The target is Cas2, a CRISPR-associated endoribonuclease that helps microbes store fragments of invading DNA as immune memory.

Target sequence: MILVAYDIANDKVRTRFSKFLAKFGHRLQYSVFQIKHSEKILNNITTEIEHRYRKEFCGADSVMIFRIPEHAETKTIKFGYAKDMDSDILFL

The site is a largely hydrophobic face of beta strands, bordered by polar and acidic loops. The starting design is a 76-residue helical minibinder that meets it with helices 2 and 3.

Starting sequence: MEEMIREVERIIEELKGYPQLREALEEAKRILEEIKASPPSEKIVRKLRMLLYFAQAAQIVAAQIAAEEAARRHHH

All structures and binding outcomes here are computational predictions, not measurements. Mutations are always in the binder, and each mutant is compared with the template, meaning the best design so far.

## Mutant 1

Gln20 goes to Arg and Glu23 to Ser, both in helix 2. Gln20 only grazes the target's Ile68 to Ala72 stretch, and Glu23 its Thr76. The pair is expected to enhance affinity and becomes the template. Arg20 hydrogen-bonds to the backbone of target Pro69 and Glu70 and lies against Glu70 and His71, while Ser23 has no lasting contact. Arginine's reach and multiple donors probably suit this loop, though neither mutation is tested alone.

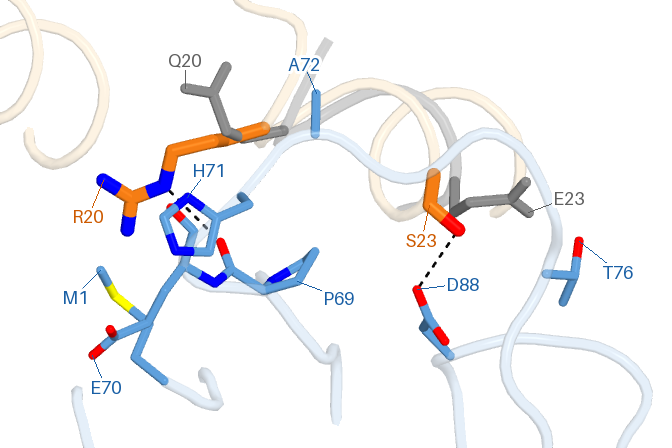
Gln20 to Arg and Glu23 to Ser near target Pro69, Glu70 and His71, with old side chains gray, new ones orange and target residues blue. Only one of the repeated predictions is pictured each time, with dashes for its possible hydrogen bonds; the description keeps to bonds found in a majority of the models.

## Mutant 2

Helix 3 takes Arg46 to Leu, Phe54 to Trp and Gln64 to Glu. Arg46 forms salt bridges with target Asp7 and Asp61, Phe54 rests on target Leu3 and Phe66, and Gln64 is peripheral. The mutant ranks far worse, with no reliable binding pose. Leucine cannot pair with those aspartates, which is one plausible cause.

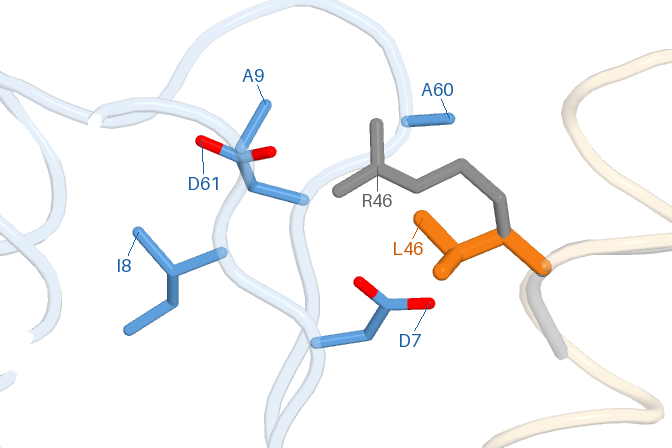
Arg46 to Leu, overlaid on the template's pose, near target Asp7 and Asp61.

## Mutant 3

Here Arg49 goes to Met, Ala57 to Gly and Val61 to Ile. On the target, Arg49 pairs with Asp7, Ala57 touches Leu28 and Val32, and Val61 touches Met1, Leu3 and Ile68. The set is predicted to be tolerated, but the template stays. Met49 and Gly57 make little contact, and Ile61 trades Ile68 for Leu28. A new salt bridge from binder Lys43 to target Asp88 may offset the lost one.

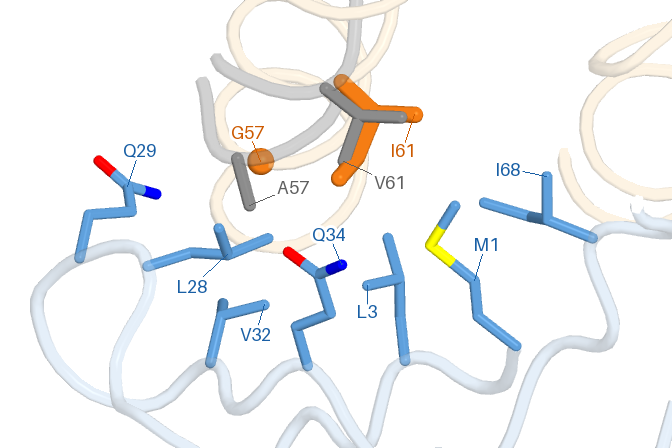
Val61 to Ile and Ala57 to Gly near target Met1, Leu3 and Leu28.

## Mutant 4

Ala24, which sits against target Phe66, goes to Phe, and Tyr53, against target Tyr30, goes to Trp. This comes out behind in the prediction. Phe24 still meets Phe66, while Trp53 shifts to target Asp7 and Ser31. The extra bulk may fit poorly, but the contacts show no clear cause.

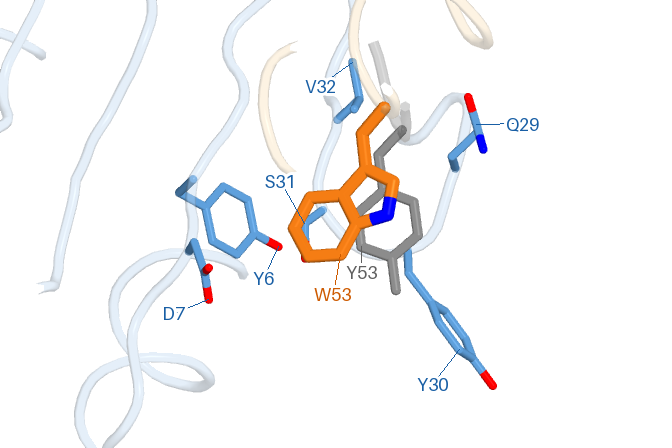
Tyr53 to Trp near target Asp7, Tyr30 and Ser31.

## Mutant 5

The mutations are Leu51 to Lys, Ile60 to Val and Gln64 to His. Ile60 leans on target Leu28, while Leu51 just brushes target Phe66 and Gln64 the target's Leu28 and Gln34. Together they are predicted to be severely damaging, and no dependable pose emerges. Lysine may be costly so close to a hydrophobic face.

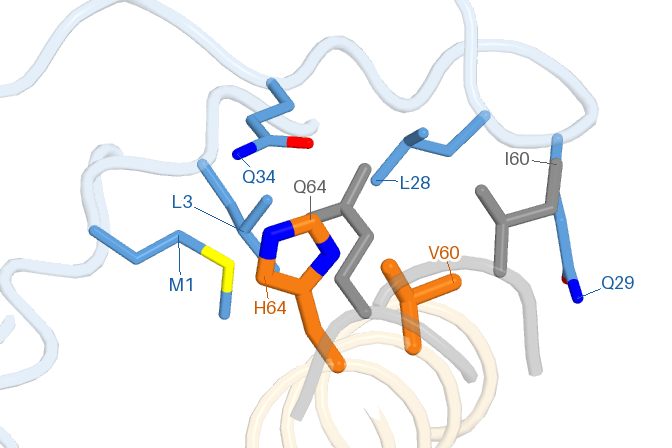
Gln64 to His and Ile60 to Val near target Leu28 and Gln34.

## Mutant 6

Tyr53 to Thr replaces the ring on target Tyr30, and Ala57 to Tyr puts one where a methyl group meets target Leu28 and Val32. The swap is expected to reduce affinity sharply. Tyr57 hydrogen-bonds to target Gln29, but Thr53 makes little contact, and binder Gln56, Ile60 and Val61 each lose an interaction. A large residue at 57 may prop the helix away from the sheet.

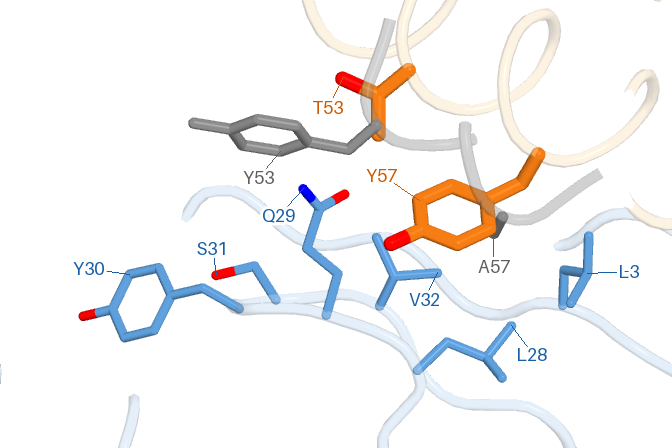
Ala57 to Tyr and Tyr53 to Thr near target Leu28, Gln29 and Tyr30.

## Mutant 7

Met50 goes to Phe and Phe54 to Met. Met50 covers the target's Ala5, Tyr6, Asp7, Ser62 and Met64, and Phe54 its Leu3 and Phe66. The result ranks much worse. Phe50 keeps those partners and adds Val63, while Met54 leaves Leu3 for Ala5 and Met64. More contacts need not mean a better fit, and a rigid ring at 50 may crowd the strands.

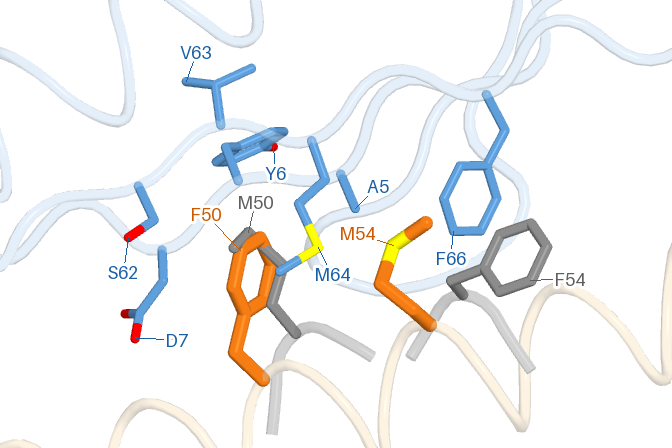
Met50 to Phe and Phe54 to Met near target Ala5, Met64 and Phe66.

## Mutant 8

Tyr53 to Trp is now combined with Phe54 to Ala, changing the rings on target Tyr30 and on target Leu3 and Phe66. The prediction is about level, and the template is kept. Trp53 spans target Asp7, Tyr30 and Ser31, and Ala54 still reaches Phe66. Phe54 is thus replaceable in this setting, perhaps because the larger neighbor compensates. Mutant 4's setback may owe more to Phe24 than to Trp53.

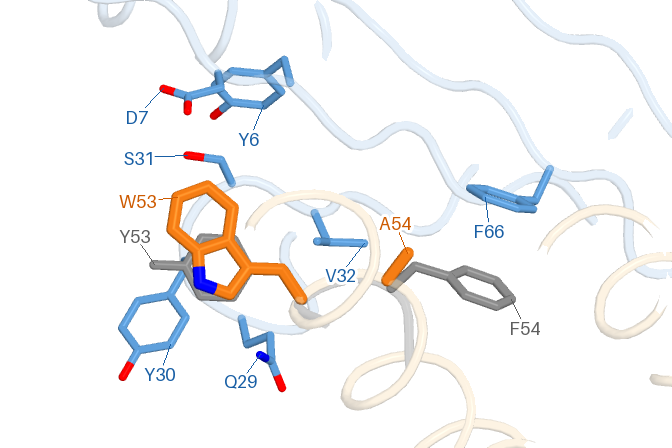
Tyr53 to Trp and Phe54 to Ala near target Tyr30, Ser31 and Phe66.

## Mutant 9

Glu27 goes to Phe, Leu51 to Ser and Phe54 to Tyr. Glu27 has no stable partner in the template, while Leu51 skims target Phe66 and Phe54 sits on it. The mutant falls far behind in the prediction and lacks a credible pose. Two new hydroxyls near a greasy patch could be hard to bury.

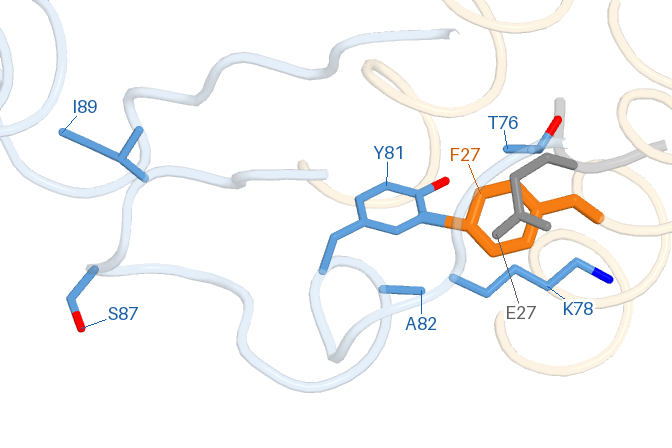
Glu27 to Phe near target Thr76, Lys78 and Tyr81.

## Mutant 10

This one has Pro19 to Ser, Arg46 to Asn and Met50 to Glu. Pro19 hardly meets target Ala72, whereas Arg46 and Met50 both engage target Asp7 and its surroundings. A large loss of affinity is expected, and the pose is uncertain. Removing a positive charge and adding a negative one beside target Asp7 and Asp61 is likely unfavorable.

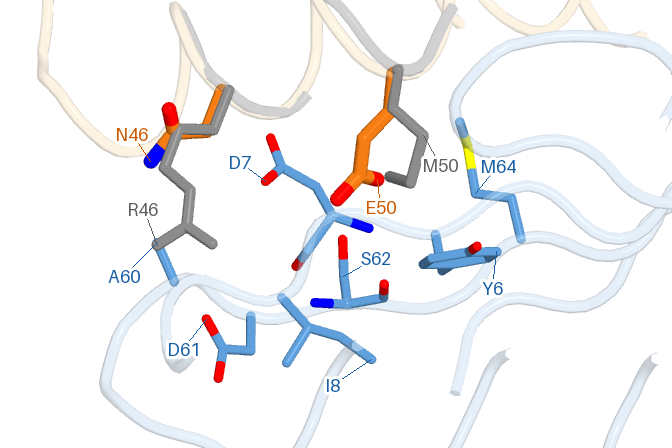
Met50 to Glu and Arg46 to Asn, overlaid on the template's pose, near target Asp7 and Asp61.

## Mutant 11

Arg20 to Lys alters the residue bonded to target Pro69 and Glu70, and Gln56 to Leu the one bonded to target Gln29. The pair ranks worse. Lys20 holds only Glu70, and Leu56 touches Gln29 without a hydrogen bond. Positive charge alone may not replace arginine's broader hydrogen bonding, though either mutation could be responsible.

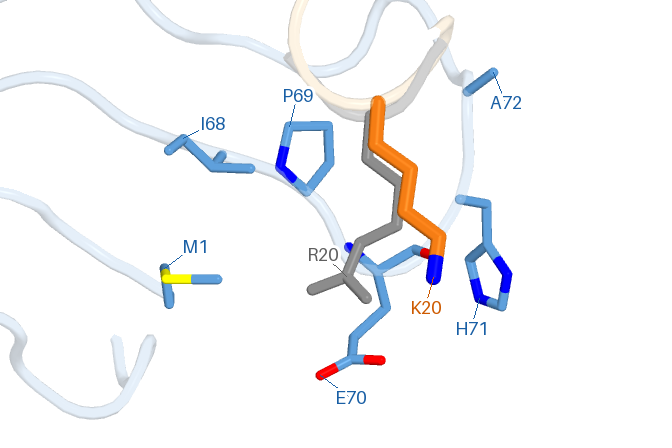
Arg20 to Lys near target Pro69, Glu70 and His71.

## Mutant 12

Glu27, without a regular partner, goes to Gln, and Met50, spread over target Ala5 to Asp7, Ser62 and Met64, goes to Thr. This is predicted to be strongly advantageous and becomes the template. Gln27 meets target Leu92, and Thr50 keeps Ala5, Tyr6 and Met64. Binder Ile31, Glu42 and Arg46 gain contacts with target Leu90, Ala60 and Ala9, respectively. A compact residue at 50 may let the helices settle closer, and neutralizing 27 may help too.

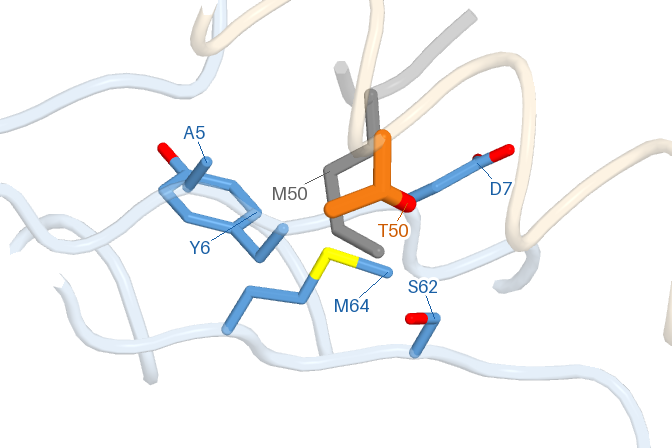
Met50 to Thr near target Ala5, Tyr6 and Met64.

## Mutant 13

Leu21, on target Ile68, goes to Glu, and Phe54, on target Leu3 and Phe66, goes to Val. These are expected to reduce affinity greatly. Both new residues keep the old partners, but binder Ile31 loses target Met64, Phe66 and Leu90. A carboxylate against isoleucine is a poor match, and helix 2 may have shifted.

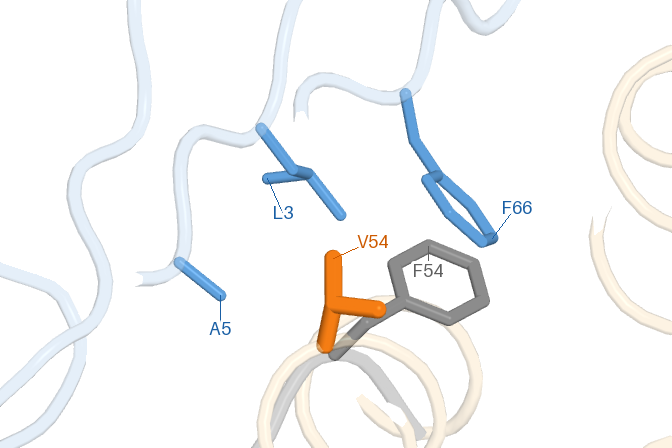
Phe54 to Val near target Leu3, Ala5 and Phe66.

## Mutant 14

Arg20 returns to Gln, alongside Thr50 to Ala and Phe54 to Leu. On the target, Arg20 grips the Glu70 loop, Thr50 touches Ala5, Tyr6 and Met64, and Phe54 touches Leu3 and Phe66. The mutant ranks far worse. Gln20 loses the hydrogen bonds and a salt bridge to Glu70, Ala50 retains only Met64, and Leu54 moves off Leu3. Several anchors apparently loosen at once.

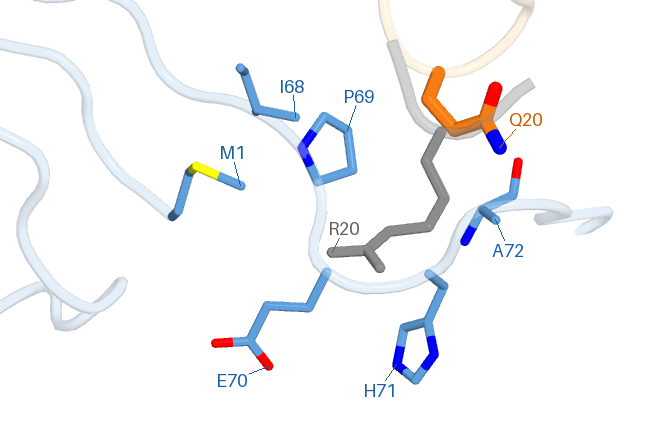
Arg20 to Gln near target Pro69, Glu70 and His71.

## Mutant 15

Arg10 to Glu in helix 1 and His76 to Asn at the tail change residues with no persistent target contact. Predicted affinity is essentially unchanged, so the template stays. The replacements also remain clear of the target, which probably explains it.

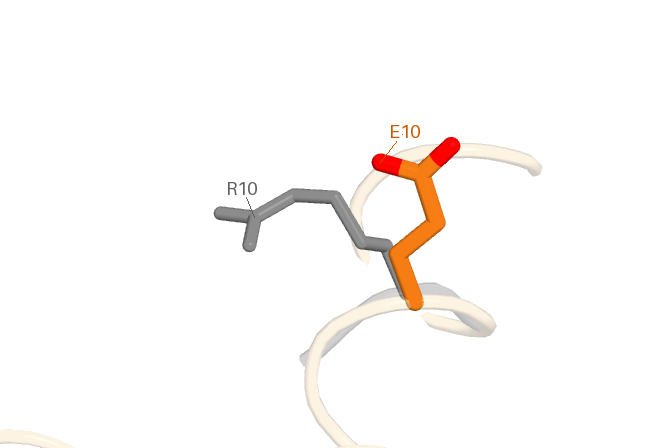
Arg10 to Glu, with no target residue close enough to draw.

## Mutant 16

Tyr53 goes to Leu and Phe54 to Asp. Tyr53 lies on target Tyr30 and Ser31, with a backbone hydrogen bond to Gln29, and Phe54 covers target Leu3 and Phe66. The pair is predicted to be very damaging, leaving no trustworthy pose. Both rings are gone, and aspartate would put a charge on the hydrophobic patch.

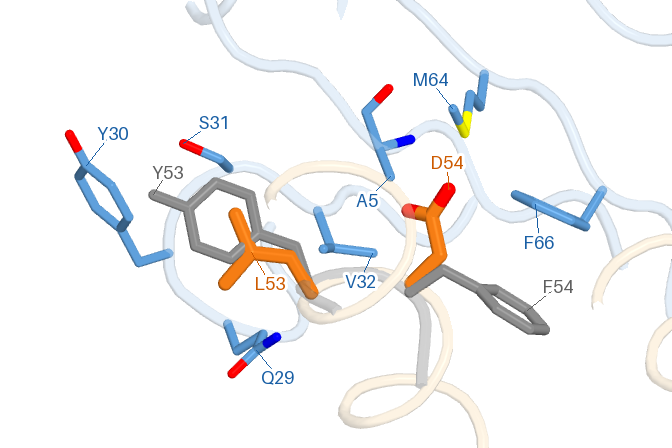
Tyr53 to Leu and Phe54 to Asp, overlaid on the template's pose, near target Tyr30 and Phe66.

## Mutant 17

Arg20 to Phe and Arg49 to Leu replace the salt-bridge partners of target Glu70 and Asp7. The mutant comes out far behind in the prediction. Neither new side chain does more than graze the target, and neither can pair with an acid. Since mutant 3 tolerates losing Arg49, position 20 is the likelier cause.

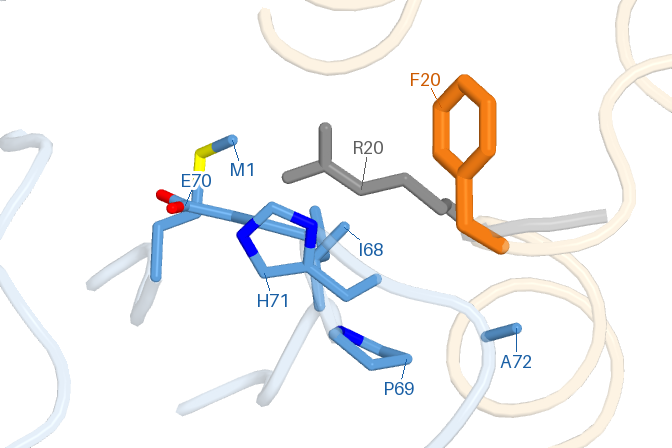
Arg20 to Phe near target Ile68, Pro69 and Glu70.

## Mutant 18

Glu7 goes to Arg, Ala57 to Gly and Gln64 to Arg. Glu7 is off the interface, Ala57 touches target Val32, and Gln64 skirts target Leu28 and Gln34. The trio ranks better and becomes the template. Arg64 hydrogen-bonds to Gln34, Gly57 makes only faint contact, and Arg7 has no steady partner. Binder Ile60 gains target Gln29, so glycine may allow a closer approach, although it brings no net gain in mutant 3.

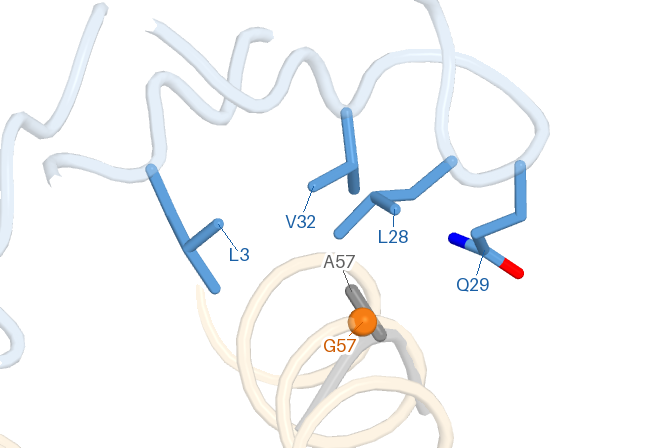
Ala57 to Gly near target Leu28, Gln29 and Val32.

## Mutant 19

Ser23 to Glu and Glu34 to Gly affect residues without stable target contacts, while Arg64 to Gln changes the one bonded to target Gln34. The set is predicted to be neutral and is not carried forward. Gln64 loses that bond and Glu23 approaches the like-charged target Glu73, but binder Gln56 regains its bond to target Gln29. Arg64 therefore looks dispensable here.

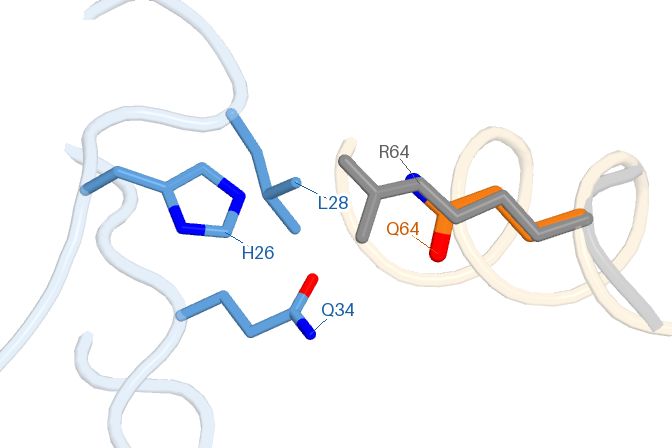
Arg64 to Gln near target His26, Leu28 and Gln34.

## What the target wants

The overall best is mutant 18, which ranks far better than the start and has a confidently predicted interface. It carries Glu7 to Arg, Gln20 to Arg, Glu23 to Ser, Glu27 to Gln, Met50 to Thr, Ala57 to Gly and Gln64 to Arg.

Final sequence: MEEMIRRVERIIEELKGYPRLRSALEQAKRILEEIKASPPSEKIVRKLRTLLYFAQGAQIVAARIAAEEAARRHHH

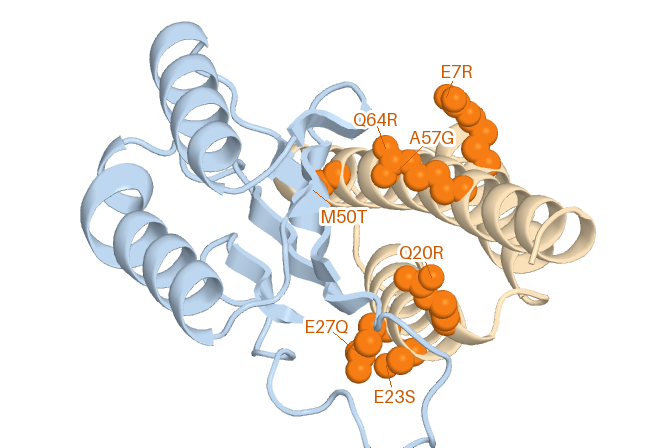
The final complex, with the target pale blue, the binder pale orange and side chains that differ from the start as orange spheres.

The predictions favor a nonpolar center with arginines at its edges, though combined mutations make single-position preferences tentative. Binder Leu21, Ala24, Ile31, Leu51, Phe54, Ile60 and Val61 cover the target's hydrophobic strands, including Leu3, Leu28, Met64, Phe66 and Ile68. Position 53 suits an aromatic ring beside target Tyr30. Phe is the safest choice at 54, with Ala tolerated alongside Trp53.

Position 50 does best with compact Thr, which hydrogen-bonds to target Ser62 in the final model, and 57 with Gly or Ala. Arg20 serves the target's Glu70 loop and Arg46 its Asp7 and Asp61, while Arg49 and Arg64 appear more negotiable.

The predictions disfavor designs that remove Arg20 or Arg46, put large rings at 24, 50 or 57, or bring charges into the center at 21, 50, 51 or 54.